# Redesigning a Minibinder for SecB

The target was the bacterial preprotein translocase subunit SecB.

Target sequence: MKISPLQLVHLAFRRVHVAVDVDHMEVAQQDGADAHSMLEGVLIKSEVGVTLLEEDDPRGVPYLVTLRVCIDNVHGEDDRDRRFSPYLIDIEAGGKIVLGKGSERLGDPEDLIAVNGPALLWSAIRDQVANLTARMPLGYAMLPSVNFFDLKKARPAPPIPAPESALAAPVTKRKRASKAATPQP

Starting binder sequence: SDELEIEEQYIEDFKLKGGDDKYRLEITKFKDINLIAIRLSRYDENGKLKLLHMRYILEFIDGDDN

Predicted complex (target, then binder):
Amino acid sequence: MKISPLQLVHLAFRRVHVAVDVDHMEVAQQDGADAHSMLEGVLIKSEVGVTLLEEDDPRGVPYLVTLRVCIDNVHGEDDRDRRFSPYLIDIEAGGKIVLGKGSERLGDPEDLIAVNGPALLWSAIRDQVANLTARMPLGYAMLPSVNFFDLKKARPAPPIPAPESALAAPVTKRKRASKAATPQP
Amino acid sequence: SDELEIEEQYIEDFKLKGGDDKYRLEITKFKDINLIAIRLSRYDENGKLKLLHMRYILEFIDGDDN
């Protein structure tokens, strides 16, 4: 067992709003509804943010990761047939995540943070939803488990080598991955 | 293997007033998944991109999209 090269060193909730949608309460009162099935088929809107922090951290490269999870029952044309949620949810978590030295062996730092950062925050938001709804009139609700692996696939087509070979100068190693932002030309 | 197909993409290289750094903004909307990816990067001295900020706007439905 090894300690992860990604360390969540600070976590805070920036927005916490959970309410019953009085216009859709009857959905939760159907037979067989439970904490998981209550949100099945419901449209979940999310926003992930990852920001490289330009500060020194002796542990590694610091990032701010944010995750917002929203169920607002606002359906666009492509989603007009989606099931309405009995709960309105708008929760945002922010975490400082430090990507430690040696993490390069596991993959591209940007991919590691984009996949694992929001996954850590999703677990925290799911717990908050369960906790907050446990004492609400419709009872305990659970967000689904989510795999953020597709965010790794959300890169544009693989980098095509630049035709300008003058820009392909020999690699100069930078020893600032755990420090302030990289200098620019 | 099953990469996301791009529906639309916008790419712009730019400099900020008063600065010498060159940046790239990429906005990509993907097909078949409700995902918009926004990436802001800075060019380094070797012409390589360093990611400064990325944002993903996504929608999903439990039980519909495994």
């Amino acid at each position: 067992m090894k300690i992860s090269p990604l360390q969540l060193v600070h976590l805070a909730f920036r927005r916490v709003h959970v309410a019953v949608d009085v216009d859709h309460m009857e959905v939760a009162q159907q037979d067989g509804a439970d904490a998981h099935s209550m949100l099945e088929g419901v449209l979940i809107k999310s926003e992930v943010g990852v920001t490289l922090l330009e500060e020194d951290d002796p542990r590694g490269v610091p990032y701010l990761v944010t995750l917002r999870v929203c169920i607002d029952n606002v359906h666009g044309e492509d989603d007009r047939d989606r099931r309405f949620s009995p709960y309105l949810i708008d929760i945002e978590a922010g975490g400082k995540i430090v990507l430690g030295k040696g993490s390069e062996r596991l993959g591209d730092p940007e991919d590691l943070i984009a996949v694992n950062g929001p996954a850590l925050l999703w677990s925290a938001i799911r717990d908050q939803v369960a906790n907050l709804t446990a004492r609400m009139p419709l009872g305990y609700a659970m967000l689904p488990s989510v795999n953020f692996f597709d965010l790794k696939k959300a890169r544009p087509a693989p980098p095509i080598p630049a035709p300008e070979s003058a820009l392909a100068a020999p690699v100069t190693k930078r020893k600032r991955a755990s420090k302030a932002a990289t200098p620019q030309p | 293997s099953d990469e996301l197909e791009i529906e639309e993409q916008y790419i712009e290289d730019f400099k900020l007033k008063g600065g010498d750094d060159k940046y790239r903004l990429e906005i990509t909307k993907f097909k078949d998944i409700n995902l918009i990816a926004i990436r802001l990067s800075r060019y380094d001295e070797n012409g390589k991109l360093k990611l400064l900020h990325m944002r993903y706007i996504l929608e999903f439905i439990d039980g519909d999209d495994n």

All structures and binding changes described here were predicted by computation, and none was confirmed by measurement.

## Design 1: Q9I, H53T, Y56M

According to the prediction, these swaps made the binder worse at holding the target, so the starting design remained the parent. The variant could not be placed reliably. In the parent, strand residue His53 hydrogen-bonded to the target's Val50 backbone and Thr51, while Tyr56 lay against the target's Val48, Ala114, Leu151 and Ala154. Binder Gln9 was peripheral, so losing the histidine or the aromatic ring seems the likelier cause.

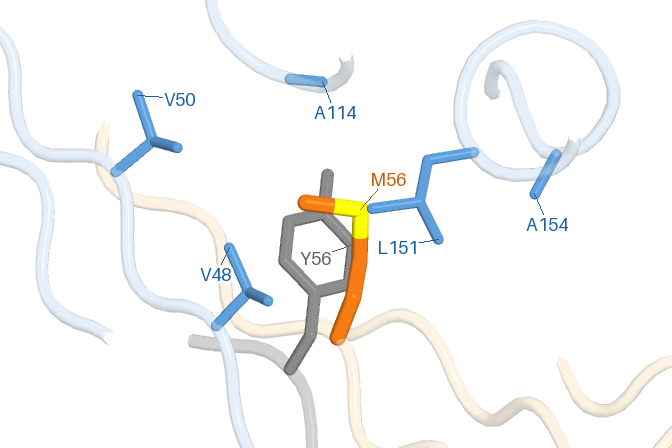
Y56M near the target's Val48, Ala114, Leu151 and Ala154, with the old side chain gray, the new one orange and target residues blue. The close-ups each come from a single predicted structure, whose polar contacts are dashed; some don't hold up in repeat predictions, and the text doesn't count them.

## Design 2: L51P, D62Y, N66Q

For this variant, predicted binding improved, and it became the parent. At the end of the binder's fourth strand, Tyr62 kept the aspartate's contacts with the target's His36, Glu40, Gly41 and Pro144, adding packing against Leu39 and a backbone hydrogen bond to Val42. A neutral ring may suit this partly nonpolar site better than a carboxylate. Binder Pro51, lacking an amide hydrogen, lost a backbone bond to the target's Glu110 but still touched it, and Gln66 made no lasting contact. The binder also repositioned, so credit is uncertain.

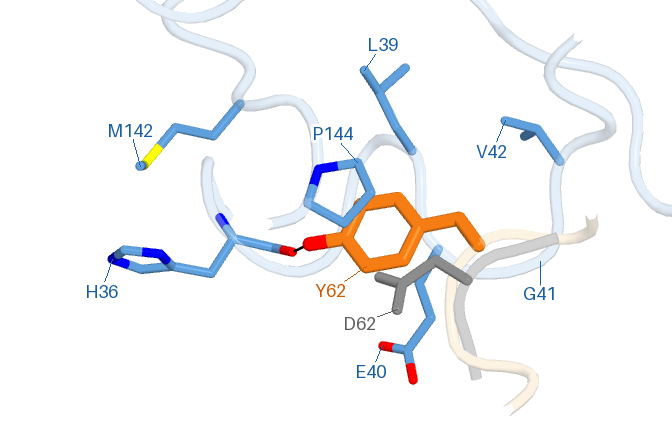
D62Y beside the target's His36, Leu39, Glu40 and Pro144.

## Design 3: R24V, R39L, I61Y

The binder bearing these swaps performed about like the parent in the prediction and was set aside. Binder Tyr61 traded contacts with the target's Gly41 and Val42 for a hydrogen bond to Asp79. Binder Leu39 gave up a salt bridge to the target's Glu110 but also removed a positive charge near its Arg155. Binder Val24 lost touch with the target's Pro159. Gains and losses may have balanced.

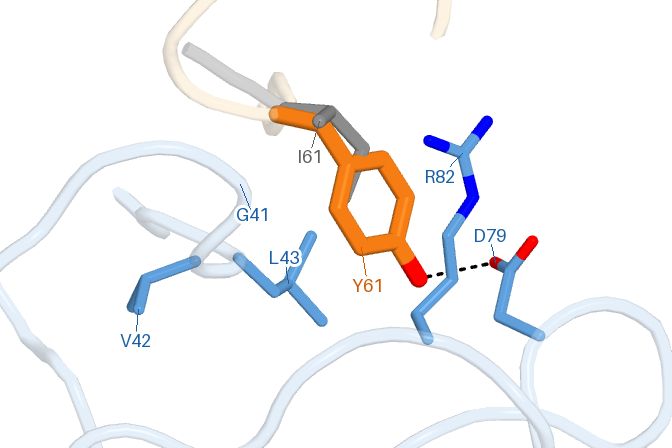
I61Y near the target's Leu43, Asp79 and Arg82.

## Design 4: S1P, N46H

These swaps were expected to leave the complex essentially unchanged, and the parent stayed. Both lay in binder loops. Ser1 had only grazed the target's Lys153, and neither new residue made a lasting contact.

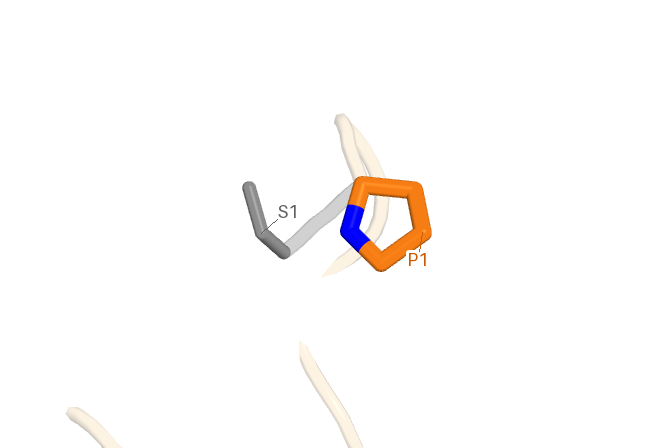
S1P, with no target residue close enough to be drawn.

## Design 5: D2Y, A37I, I61F

What these swaps did to predicted binding was leave it much as it was, so they were dropped. Binder Ile37 reached the target's Ala154 more fully than alanine had, while Tyr2 still only brushed its Lys153. Binder Phe61 exchanged the target's Gly41 for Asp79, keeping Val42, Leu43 and Arg82. Position 61 seemed to tolerate rings without needing one.

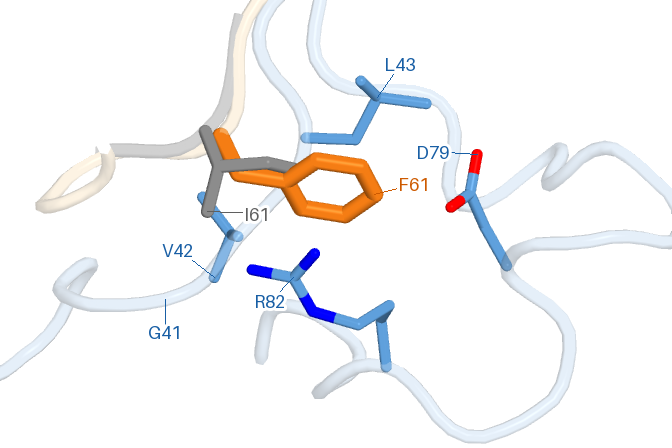
I61F against the target's Val42, Leu43, Asp79 and Arg82.

## Design 6: R39D, K50L, Y62F

According to the prediction, these swaps made the binder far worse at holding the target, and they were rejected. No dependable arrangement emerged, so explanations are tentative. Binder Asp39 put an acid where arginine had paired with the target's Glu110, inviting repulsion. Binder Phe62 lacked the tyrosine hydroxyl, the likely donor to the target's His36 backbone. The replaced Lys50 had been marginal to the interface.

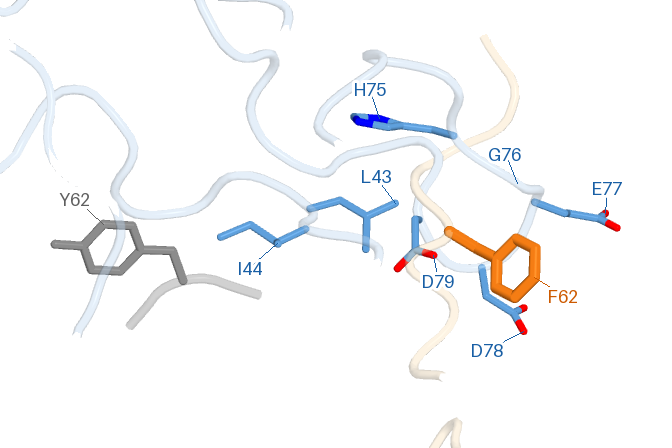
Y62F, with the variant laid onto the parent's pose, near the target's Leu43, Ile44 and His75 through Asp79.

## Design 7: R39E, Y56I, Y62M

For this variant, predicted binding deteriorated, and the parent was retained. Binder Glu39 formed a salt bridge with the target's Arg155 in place of the one with Glu110. As the binder moved, Ile56 kept its backbone bond and touched the target's Leu151, but no longer packed against Val48, Ala114 or Ala154. Binder Met62 preserved the packing but lost the hydrogen bond to the target's His36. Each swap echoed an earlier setback: an acid at 39, no ring at 56, no hydroxyl at 62.

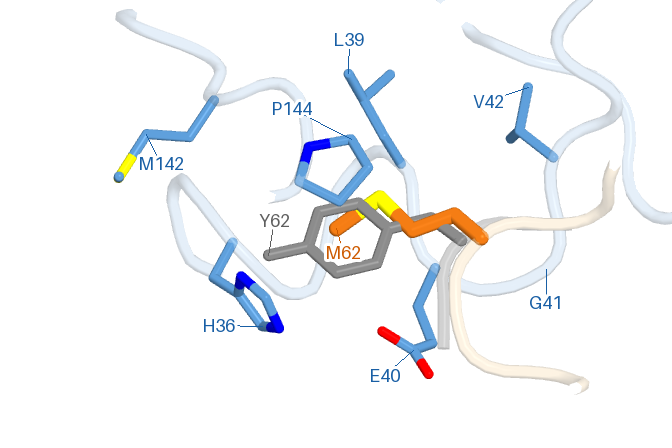
Y62M among the target's His36, Leu39, Glu40 and Pro144.

## Design 8: L4Y, M54S, Q66I

The binder bearing these swaps roughly matched the parent in the prediction and was not kept. Binder Ser54 retained its backbone bond to the target's Val50 but replaced packing against Val50 and Glu110 with a hydrogen bond to Glu110. Binder Tyr4 added a hydrogen bond to the target's Asp150, and Ile66 stayed unengaged. The polar gains may have offset the lost packing.

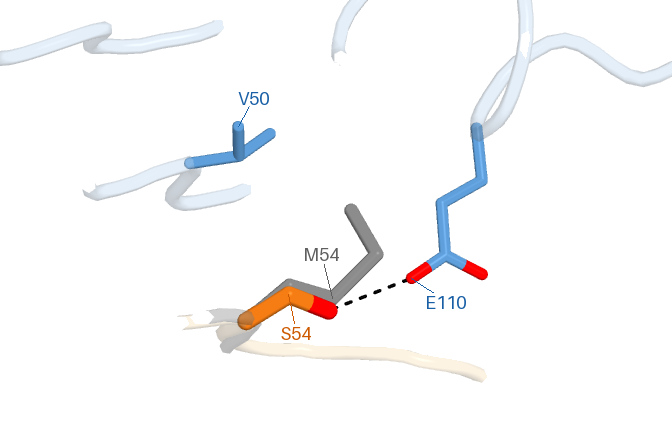
M54S beside the target's Val50 and Glu110.

## Design 9: L4A, R24K

These swaps were expected to leave the complex about as stable as before, and the parent stood. Binder Ala4 only skimmed the target's Lys153, where leucine had rested, and binder Lys24 lost the contact with the target's Pro159. Both contacts appeared dispensable.

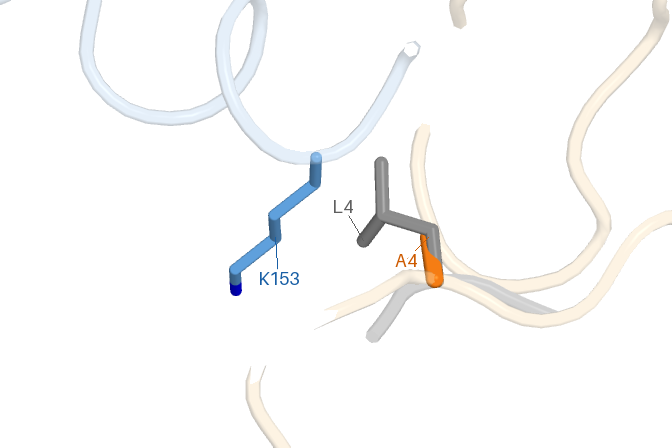
L4A near the target's Lys153, with the old binder laid onto the new pose.

## Design 10: R24W, T28S, L58W

What these swaps did to predicted binding was negligible, so they were not adopted. Binder Trp58 kept its strand pairing with the target's Ser46 and reached Phe148, Asp150 and Leu151, while binder Trp24 and Ser28 made no lasting contact. The contacts do not explain why the added packing brought no gain.

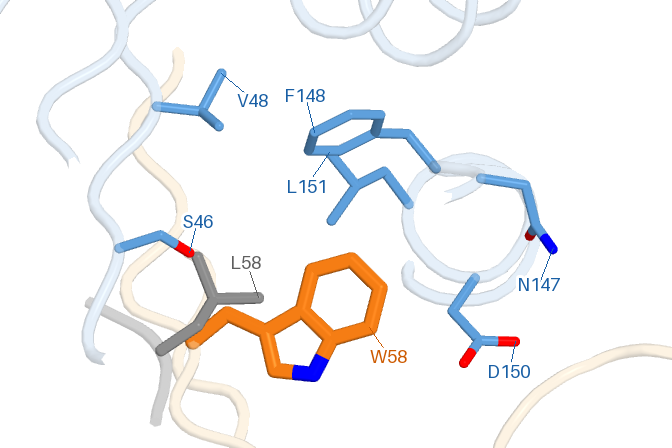
L58W near the target's Ser46, Phe148, Asp150 and Leu151.

## Design 11: L52I, M54Y, F60Y

According to the prediction, these swaps weakened the binder's hold on the target, and they were discarded. All three strand residues kept their backbone bonds, but the binder shifted and Tyr54 lost contact with the target's Glu110. Binder Phe60 had nestled among the target's Ile44, Trp122, Pro144 and Val146, and Tyr60 lost all of that packing. This hydrophobic pocket probably had no room or partner for a hydroxyl.

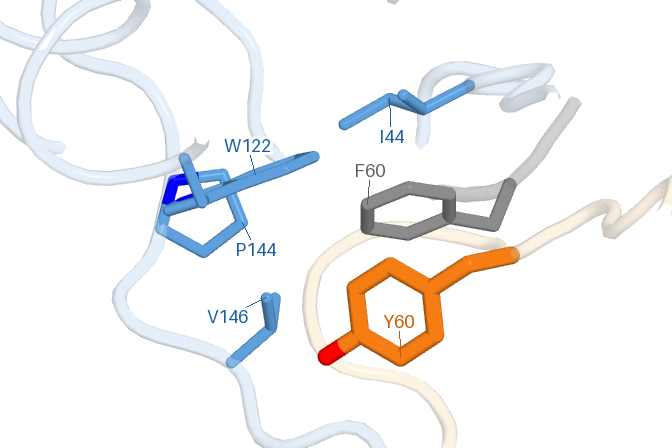
F60Y at the target's Ile44, Trp122, Pro144 and Val146.

## Design 12: E3L, R39V

For this variant, binding probably improved, making it the new parent. The binder settled differently, with loop residue Leu3 resting against the target's Lys153, whose long aliphatic stem suits a nonpolar neighbor. Binder Val39 made no lasting contact, giving up both the salt bridge to the target's Glu110 and the like-charge encounter with its Arg155. A neutral residue may suit a site flanked by opposite charges. However, Design 3 had carried Leu39 without a gain, so Leu3 or valine's preference for strands may have mattered.

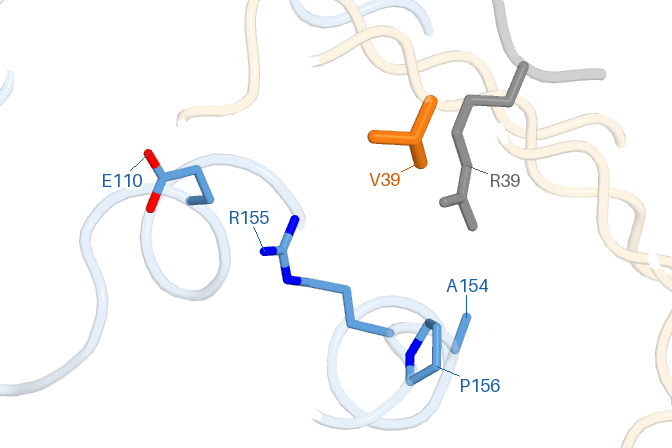
R39V near the target's Glu110, Arg155 and Pro156.

## Design 13: N34K, Y56F, D64E

The binder bearing these swaps outperformed the parent in the prediction and replaced it. With some repositioning, salt bridges formed from two binder loops: previously unengaged position 34, now lysine, paired with the target's Asp79, and Glu64 reached the target's Arg82, which the shorter aspartate had only grazed. Binder Phe56 kept tyrosine's contacts with the target's Val48, Ala114 and Leu151, suggesting that the ring mattered and the hydroxyl did not. The salt bridges plausibly supplied the gain, though neither was tested alone.

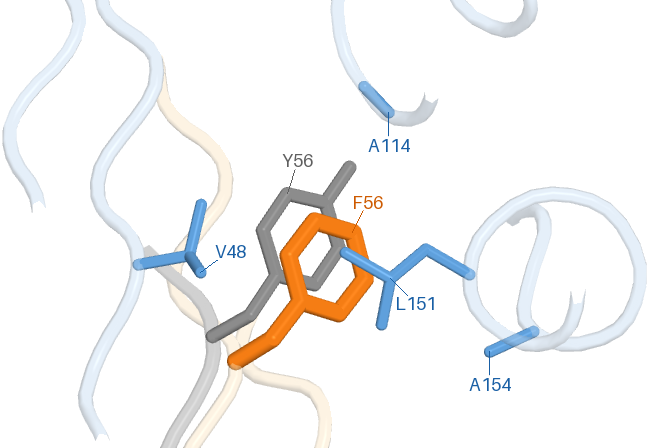
Y56F against the target's Val48, Ala114 and Leu151.

## Design 14: E8A, L35N, F60Y

These swaps were expected to weaken the complex and were not carried forward. The binder moved, and Tyr60 again lost its packing in the pocket around the target's Trp122. Binder Ala8 lost the target's Arg176, and polar Asn35 gave up leucine's contact with the target's Leu151. Seeing the same pocket vacated with different accompanying swaps strengthened the case against tyrosine at 60.

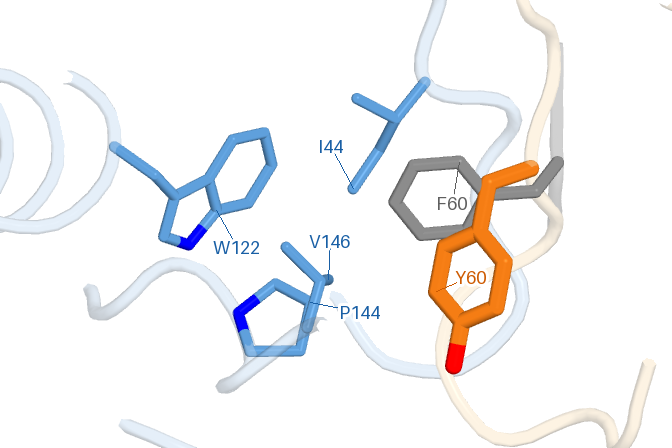
F60Y near the target's Ile44, Trp122, Pro144 and Val146.

## Design 15: R42L, L58Y, I61R

What these swaps did to predicted binding was weaken it, leaving the parent in place. Binder Arg61 gained a salt bridge to the target's Asp79 but lay near the like-charged Arg82 and lost Gly41 and Val42. Since neutral rings had been tolerated here, charge is a plausible cause. Binder Tyr58 reached the target's Leu151, but the binder shifted and its Phe56 left the target's Ala114. Binder Leu42 lost only a faint contact with the target's Glu54.

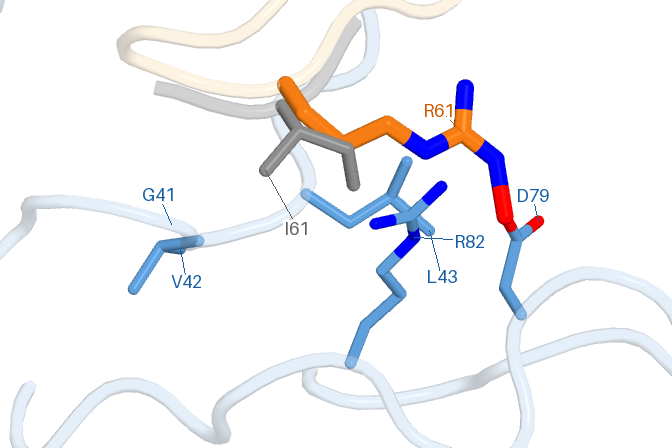
I61R near the target's Leu43, Asp79 and Arg82.

## Design 16: L49Y, R55F

According to the prediction, these swaps made the binder no better or worse at holding the target, and the parent was kept. Binder Phe55 lost the salt bridge to the target's Glu47 but lay against Glu47 and Val48, perhaps compensating. Binder position 49 remained out of contact.

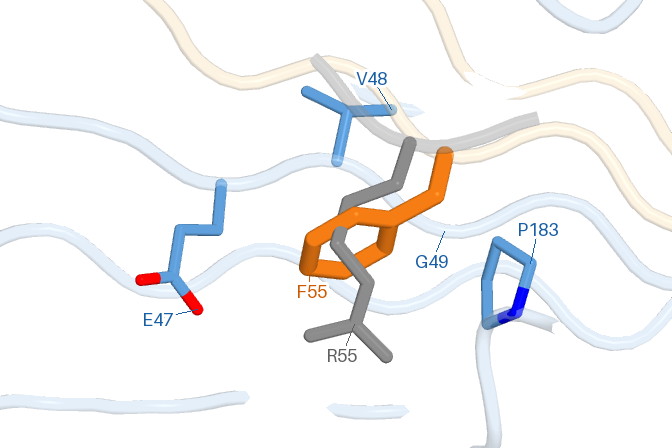
R55F beside the target's Glu47 and Val48.

## The final design

Design 13 was the best overall, carrying E3L, N34K, R39V, L51P, Y56F, D62Y, D64E and N66Q. It was predicted to bind far better than the starting design, with a confidently modelled interface.

Final binder sequence: SDLLEIEEQYIEDFKLKGGDDKYRLEITKFKDIKLIAIVLSRYDENGKLKPLHMRFILEFIYGEDQ

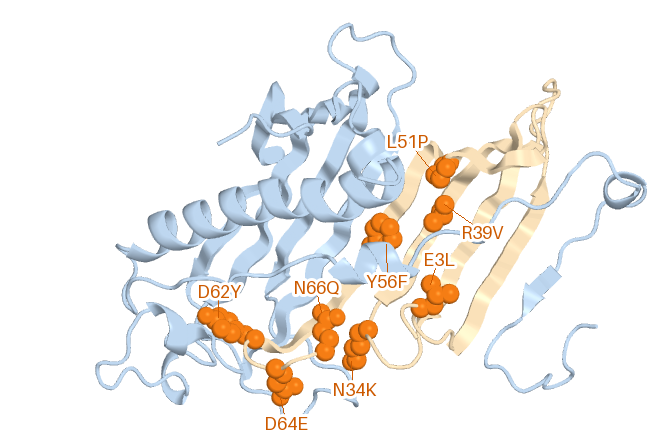
The final complex, with the target pale blue, the binder pale orange and side chains that differ from the start as orange spheres.

## What SecB wants from a binder

The predictions favored a binder strand whose even positions from 52 to 62 pair through the backbone with the target's strand from Leu52 back to Gly41. Along it, they favored phenylalanine at 60 for the target's Trp122 pocket, an aromatic ring at 56 against the target's Val48, Ala114 and Leu151, and tyrosine at 62 to hydrogen-bond with the target's His36. Binder position 61 did best with an uncharged, bulky residue, and His53 and Leu35 appeared worth keeping.

Around that core, the favored design had Lys34 and Glu64 opposite the target's Asp79 and Arg82, leucine at 3 and a neutral valine at 39. Binder positions 4, 24, 55 and 66 were tolerant.

The predictions argued against tyrosine at binder position 60, acids at 39, arginine at 61, nonaromatic residues at 56 and loss of the hydroxyl at 62. Because swaps were always made in groups, these preferences remain inferences.